Reading a minibinder's interface with a phage protein

A tyrosine sits among the helices of our target, a phage protein, offering a binder both an aromatic ring to lean on and a hydroxyl for hydrogen bonding. Around it lie nonpolar side chains, histidines and several glutamates. Facing it is a minibinder of 77 residues.

Here is the target: MSQKKVFTSEQAKEIGRMLGVSWKKFDIEQFRMGLDVELEHGTCDSHTNVTGDDGFVTGKIALAHLNEFPDYYTRLEKMEEEAEAFWEGK

And here is the starting binder: MSEREREERREMRRMLRRSAARDLTLAAGLARRAGLPDDLVRAIRRGDAVVDESMSSASRHSRALFRRAARFLALAS

Predicted starting complex, target first:
Amino acid sequence: MSQKKVFTSEQAKEIGRMLGVSWKKFDIEQFRMGLDVELEHGTCDSHTNVTGDDGFVTGKIALAHLNEFPDYYTRLEKMEEEAEAFWEGK
Amino acid sequence: MSEREREERREMRRMLRRSAARDLTLAAGLARRAGLPDDLVRAIRRGDAVVDESMSSASRHSRALFRRAARFLALAS
């Protein structure tokens, strides 16, 4: 995958709709970010990871985190950026 | 190190630990649904280091979540 943004807002809406997300608790962009993040985990573990079931499992993982923190993926992004800066010895 | 920098580091460690805990809960849930033995599922939930070799039969998502949790806990230490 050449870029981090794999899922569009439209795709995120559809997966969220199928999972019953009402968008009252968190922004759709948080869910879209979560789909990108959690799909990478599946892809990293298997060279043959190409099934549609990955979309639903990926969405359920993202939803679990967003139900705890509605801005979870923004927080995760900042946390990982700060960790990367630290490891670069700055 | 300034007090602001010290507070930011504490917040990062707290977030890493909370993120790891959620990841372990999810990994254990996926392992249970896949039919893995109860003692292995509980070990996954605890983040037990010996679990990594035993996860060959777990789903790719379960393994990835467990490994991310382990990385986050290492960063938080």

Every structure and every effect on binding described here comes from computation rather than experiment.

The binder uses its first and fourth helices. Helix 1 crosses that tyrosine, the target's Y72, along with F69 and M79. Helix 4 reaches from the target's I61 past L76 to W87. Each trial mutates the best design so far.

We begin with R9F/L36F, in helix 1 and a loop, where neither original residue keeps steady contact with the target. The variant is predicted to bind better, and both mutations carry forward. F9 rests against the target's F86 and W87, while F36 makes no lasting contact. Aromatic packing may explain the gain, though the two mutations are not separated.

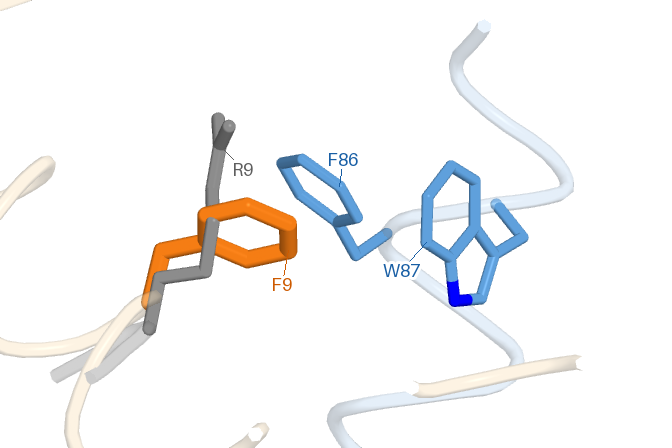
R9F beside the target's F86 and W87, with the old side chain gray, the new one orange and target residues blue. Throughout, dashed lines are the polar contacts of just the one model drawn; the text counts only contacts that most of the models share.

Next, S19M replaces the helix 1 serine that touches and hydrogen bonds to the target's Y72. It scores far below the best design so far, and serine stays. Methionine reaches the target's Y72, L76 and M79, but the hydrogen bond is gone and contacts shift at the binder's M12 and L26. A small polar group probably fits here better than extra bulk.

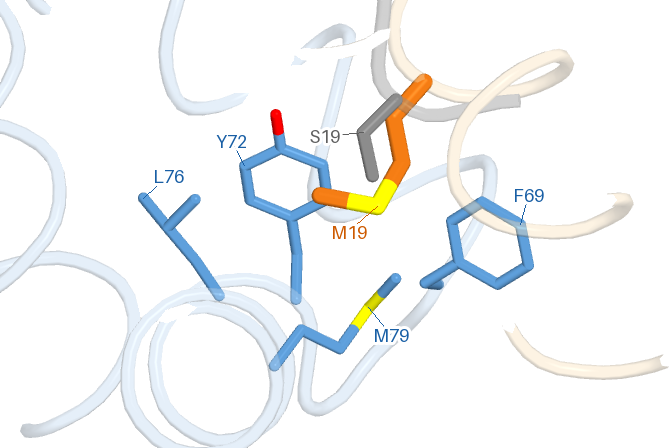
S19M with the target's F69, Y72, L76 and M79.

On helix 4 we have H61R/A64R. The histidine lies against the target's D54, V57 and I61 and hydrogen bonds to T58, while the alanine has no steady partner in this design. Predicted binding is about the same, and the pair is not kept. R61 preserves most of the histidine's contacts, and R64 forms salt bridges to the target's E38 and E40. Perhaps desolvating and ordering two long side chains cancels what they add.

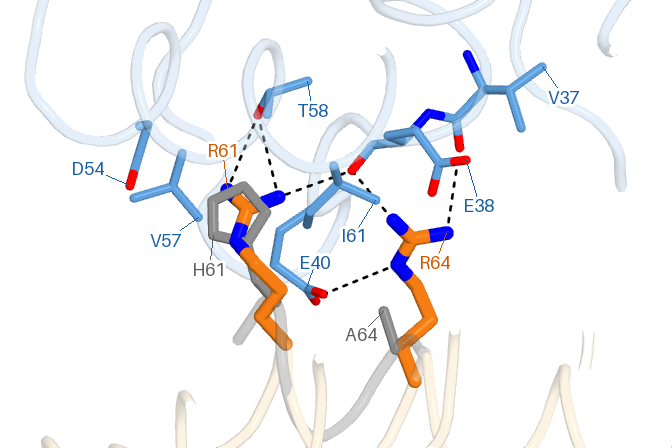
H61R/A64R with the target's E38, E40, V57, T58 and I61.

L65P changes the helix 4 leucine that rests on the target's I61. This is predicted to destabilize the complex greatly, so leucine remains. The binder can no longer be placed reliably. Proline lacks the backbone hydrogen a helix needs and may distort this one.

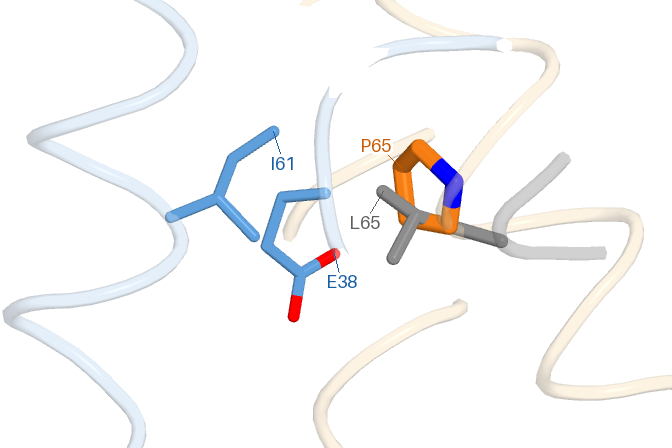
L65P near the target's E38 and I61.

S19N/H61L alters both helices, at the residues that hydrogen bond to the target's Y72 and T58. The variant is predicted to bind far worse and is dropped. Its bound arrangement is uncertain. Leucine's side chain cannot hydrogen bond, and asparagine may be too long for serine's place, so either could be responsible.

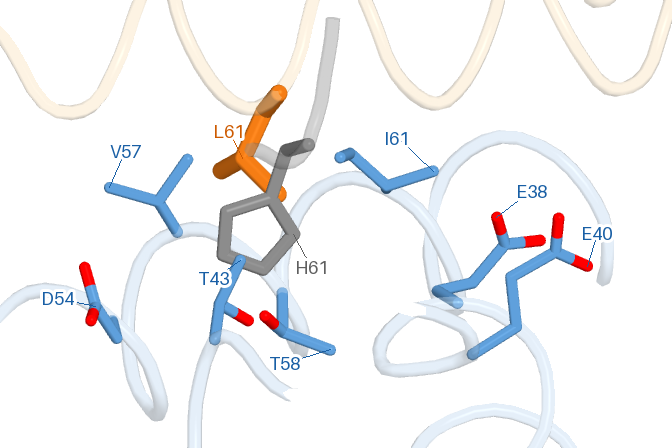
H61L with the target's D54, V57, T58 and I61.

Now consider R68Y, at the helix 4 arginine that pairs with the target's E38. It scores far below the best design so far, and arginine stays. There is no dependable model of the new contacts, but losing a positive charge beside that glutamate is a plausible cause.

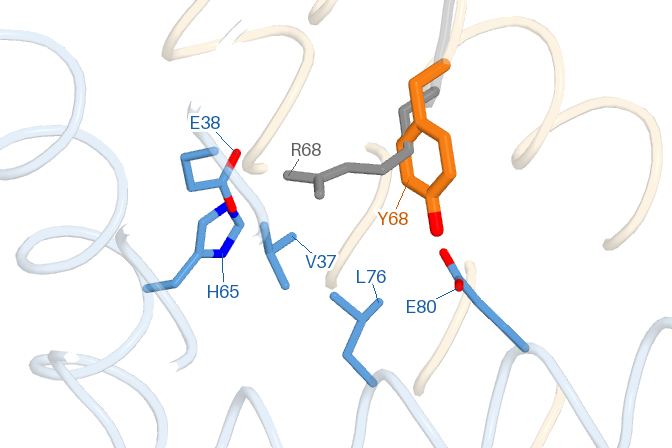
R68Y laid onto the earlier design's pose, near the target's E38, H65, L76 and E80.

L16E/L65F replaces two leucines, which touch the target's M79 and I61 respectively. Predicted binding is far worse, and neither mutation is retained. With no clear placement to inspect, we can only suspect a charge against methionine, a crowded ring against isoleucine, or both.

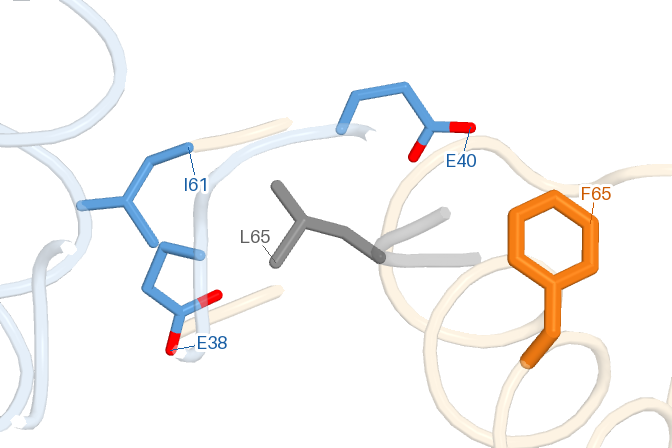
L65F overlaid on the earlier design's pose, with the target's E38, E40 and I61.

Back on helix 1, D23P changes the aspartate that hydrogen bonds to the target's H65. The mutation is predicted to destabilize the complex severely and is set aside. No trustworthy arrangement emerges. Proline removes the bonding group and may also bend the helix, and we cannot tell these effects apart.

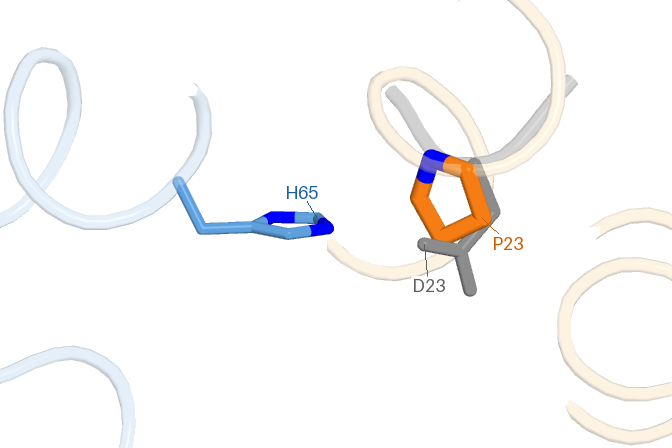
D23P superimposed on the earlier design's pose, beside the target's H65.

L65I/F72N falls within helix 4, where the leucine meets the target's I61 and the phenylalanine meets its L76 and E80. The pair scores far below the best design so far and is discarded. The binder's position is unresolved. Asparagine would give up a broad nonpolar surface, and isoleucine's branching near the backbone may also suit the helix less.

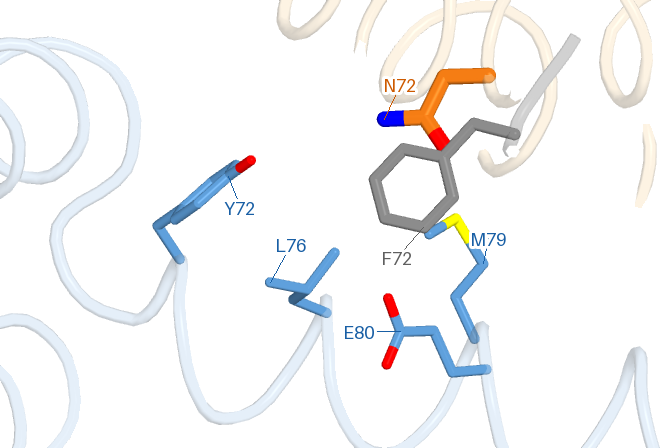
F72N with the target's Y72, L76, M79 and E80.

F9M/F72I exchanges two binder rings, one on the target's F86 and W87 and the other on its L76 and E80. This variant is predicted to bind much worse, so both rings stay. Its contacts cannot be assigned with confidence. Since both replacements are nonpolar, shape seems to matter at one or both positions.

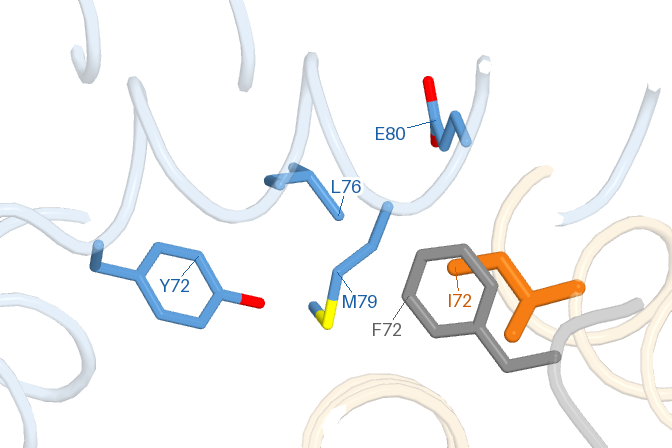
F72I facing the target's Y72, L76, M79 and E80.

F72R comes on its own, replacing that same ring against the target's L76 and E80. It is predicted to destabilize the complex greatly and is not kept. Although arginine could in principle pair with E80, no convincing complex appears. The likely need here is nonpolar cover for the target's L76.

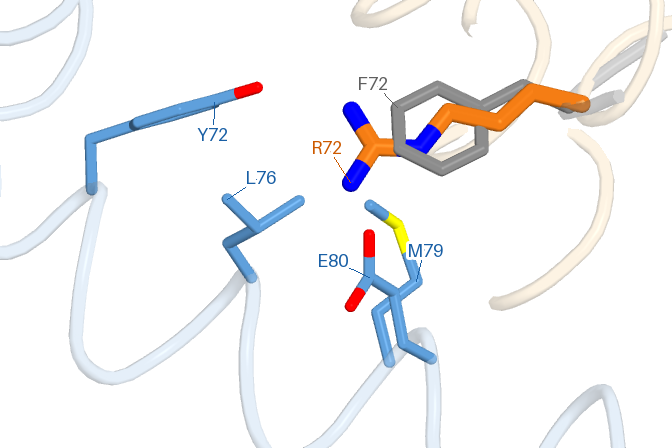
F72R placed on the earlier design's pose, with the target's Y72, L76, M79 and E80.

With F9R/L16G, helix 1 trades the ring on the target's F86 and W87 for the original arginine, and the leucine on its M79 for glycine. The pair scores above the best design so far and takes its place. R9 only grazes the target's E82, and G16 scarcely reaches M79. Meanwhile the binder's R68 gains contact with the target's L76, and its L75 with F86. Removing bulk may let helix 4 settle closer, but the mutated residues' own contacts do not explain the gain.

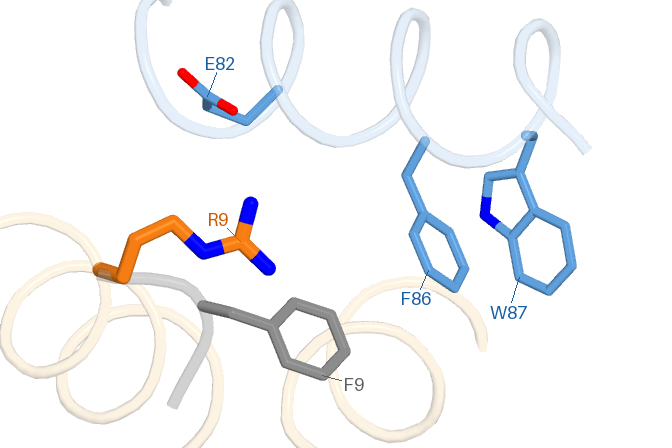
F9R with the target's E82, F86 and W87.

M15F changes a helix 1 methionine lying against the target's F69 and R75. It is predicted to stabilize the complex and carries forward. The ring keeps both partners and adds the target's Y72, L76 and M79, while the binder's L75 also reaches M79. This single mutation earns the credit, probably because a broad, rigid ring fills the patch more fully.

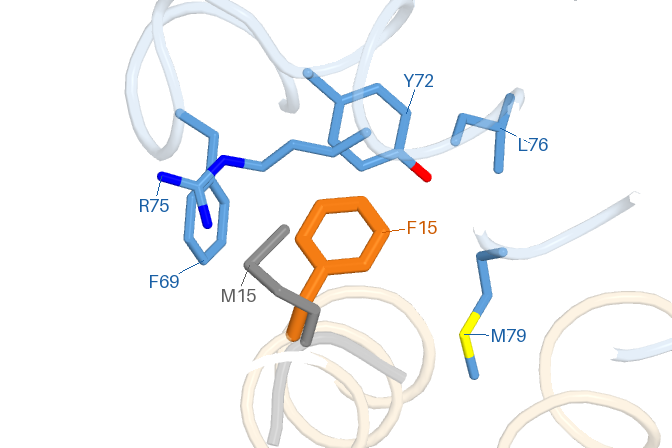
M15F among the target's F69, Y72, R75, L76 and M79.

In M12R/F72L, the helix 1 methionine starts out touching the target's M79 and E82, and the phenylalanine its L76, M79 and E80. The variant scores about level with the best design so far, which stays in place. R12 still meets the target's M79, L72 makes only glancing contacts, and helix 4 loses touch with F86 and W87. The contacts do not explain why these losses cost so little.

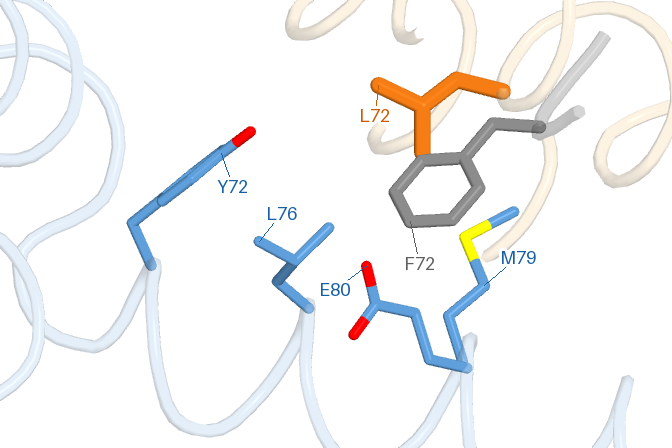
F72L near the target's Y72, L76, M79 and E80.

A64I/L65Y enlarges neighbors on helix 4 that touch the target's H41 and I61 respectively. It is predicted to bind far worse and is left behind. I64 stays on H41, while Y65 leaves I61 for the target's H41 and E38, hydrogen bonding to the latter. Across the interface, the binder's D23 loses its bond to the target's H65. The added bulk may shift the whole binder.

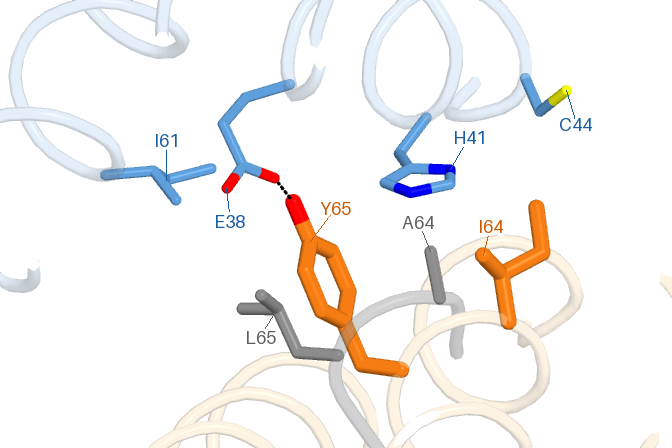
A64I/L65Y with the target's E38, H41, C44 and I61.

R22I/F72L replaces a helix 1 arginine that touches the target's H65 and pairs with E68, along with the ring on the target's L76, M79 and E80. It scores below the best design so far and is not adopted. I22 contacts the target's A64, H65 and E68 without a salt bridge, and L72 retains only M79. F72L was tolerated alongside M12R, which casts suspicion on the lost salt bridge without isolating it.

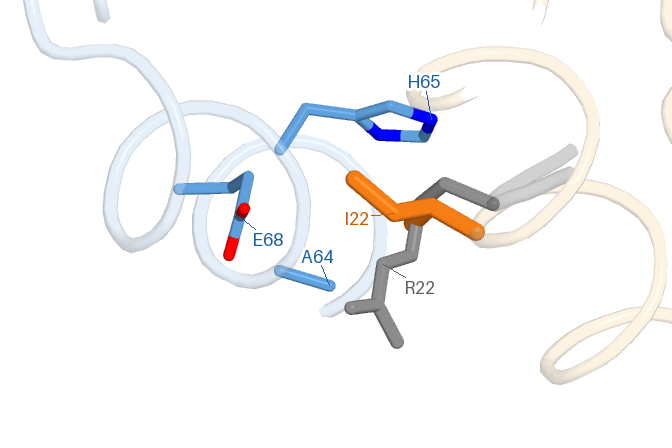
R22I with the target's A64, H65 and E68.

E11I/F15D changes the helix 1 glutamate paired with the target's R75 and the ring nestled among its F69, Y72, R75, L76 and M79. The pair is predicted to destabilize the complex greatly and is rejected. The bound geometry is unclear. Burying aspartate in a largely nonpolar patch is probably costly, and losing the salt bridge may add to that.

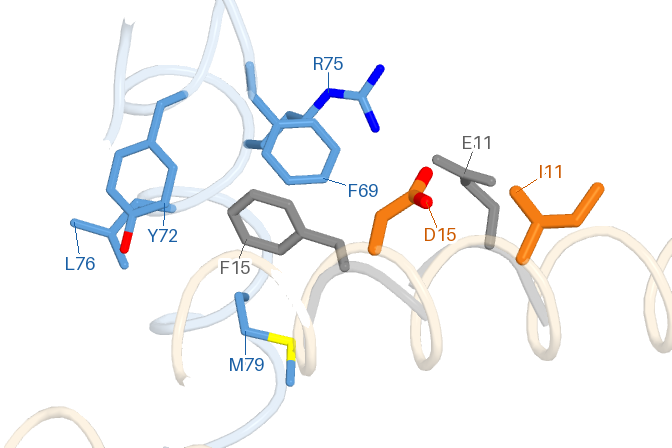
E11I/F15D laid onto the earlier design's pose, with the target's F69, Y72, R75, L76 and M79.

The best design overall carries M15F/L16G/L36F and is predicted to bind far better than the start, with a confidently modelled interface. Its sequence is: MSEREREERREMRRFGRRSAARDLTLAAGLARRAGFPDDLVRAIRRGDAVVDESMSSASRHSRALFRRAARFLALAS

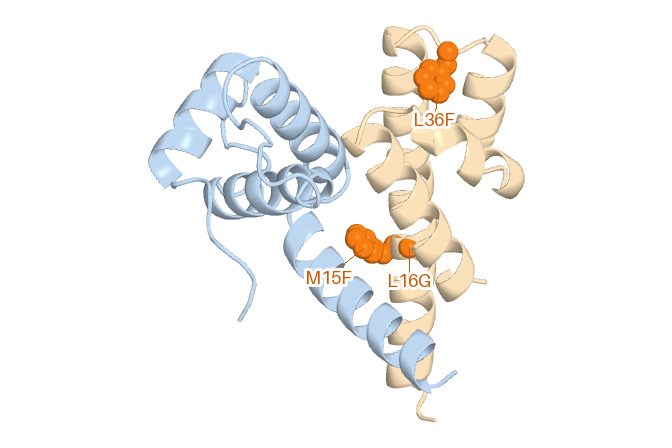
The final complex, with the target pale blue, the binder pale orange and side chains that differ from the start as orange spheres.

So what does this target want? The predictions favor a nonpolar center, with phenylalanine at binder position 15 against the target's F69, Y72, L76 and M79. They favor another at binder position 72, although leucine is tolerated there in one pairing. The binder's L65 covers the target's I61, and its L75 lies toward F86. Glycine at 16 belongs to a favorable pair, but neither it nor F36 is tested alone.

Around that center, the predictions favor keeping the binder's small S19 for the target's Y72, D23 for H65, and a hydrogen bonding side chain at 61 for T58. Binder arginines at 68 and probably 22 suit the target's E38 and E68. They disfavor proline within either contacting helix, extra bulk at binder positions 19 and 65, and charged or polar replacements for the central rings, though several of those warnings rest on paired mutations.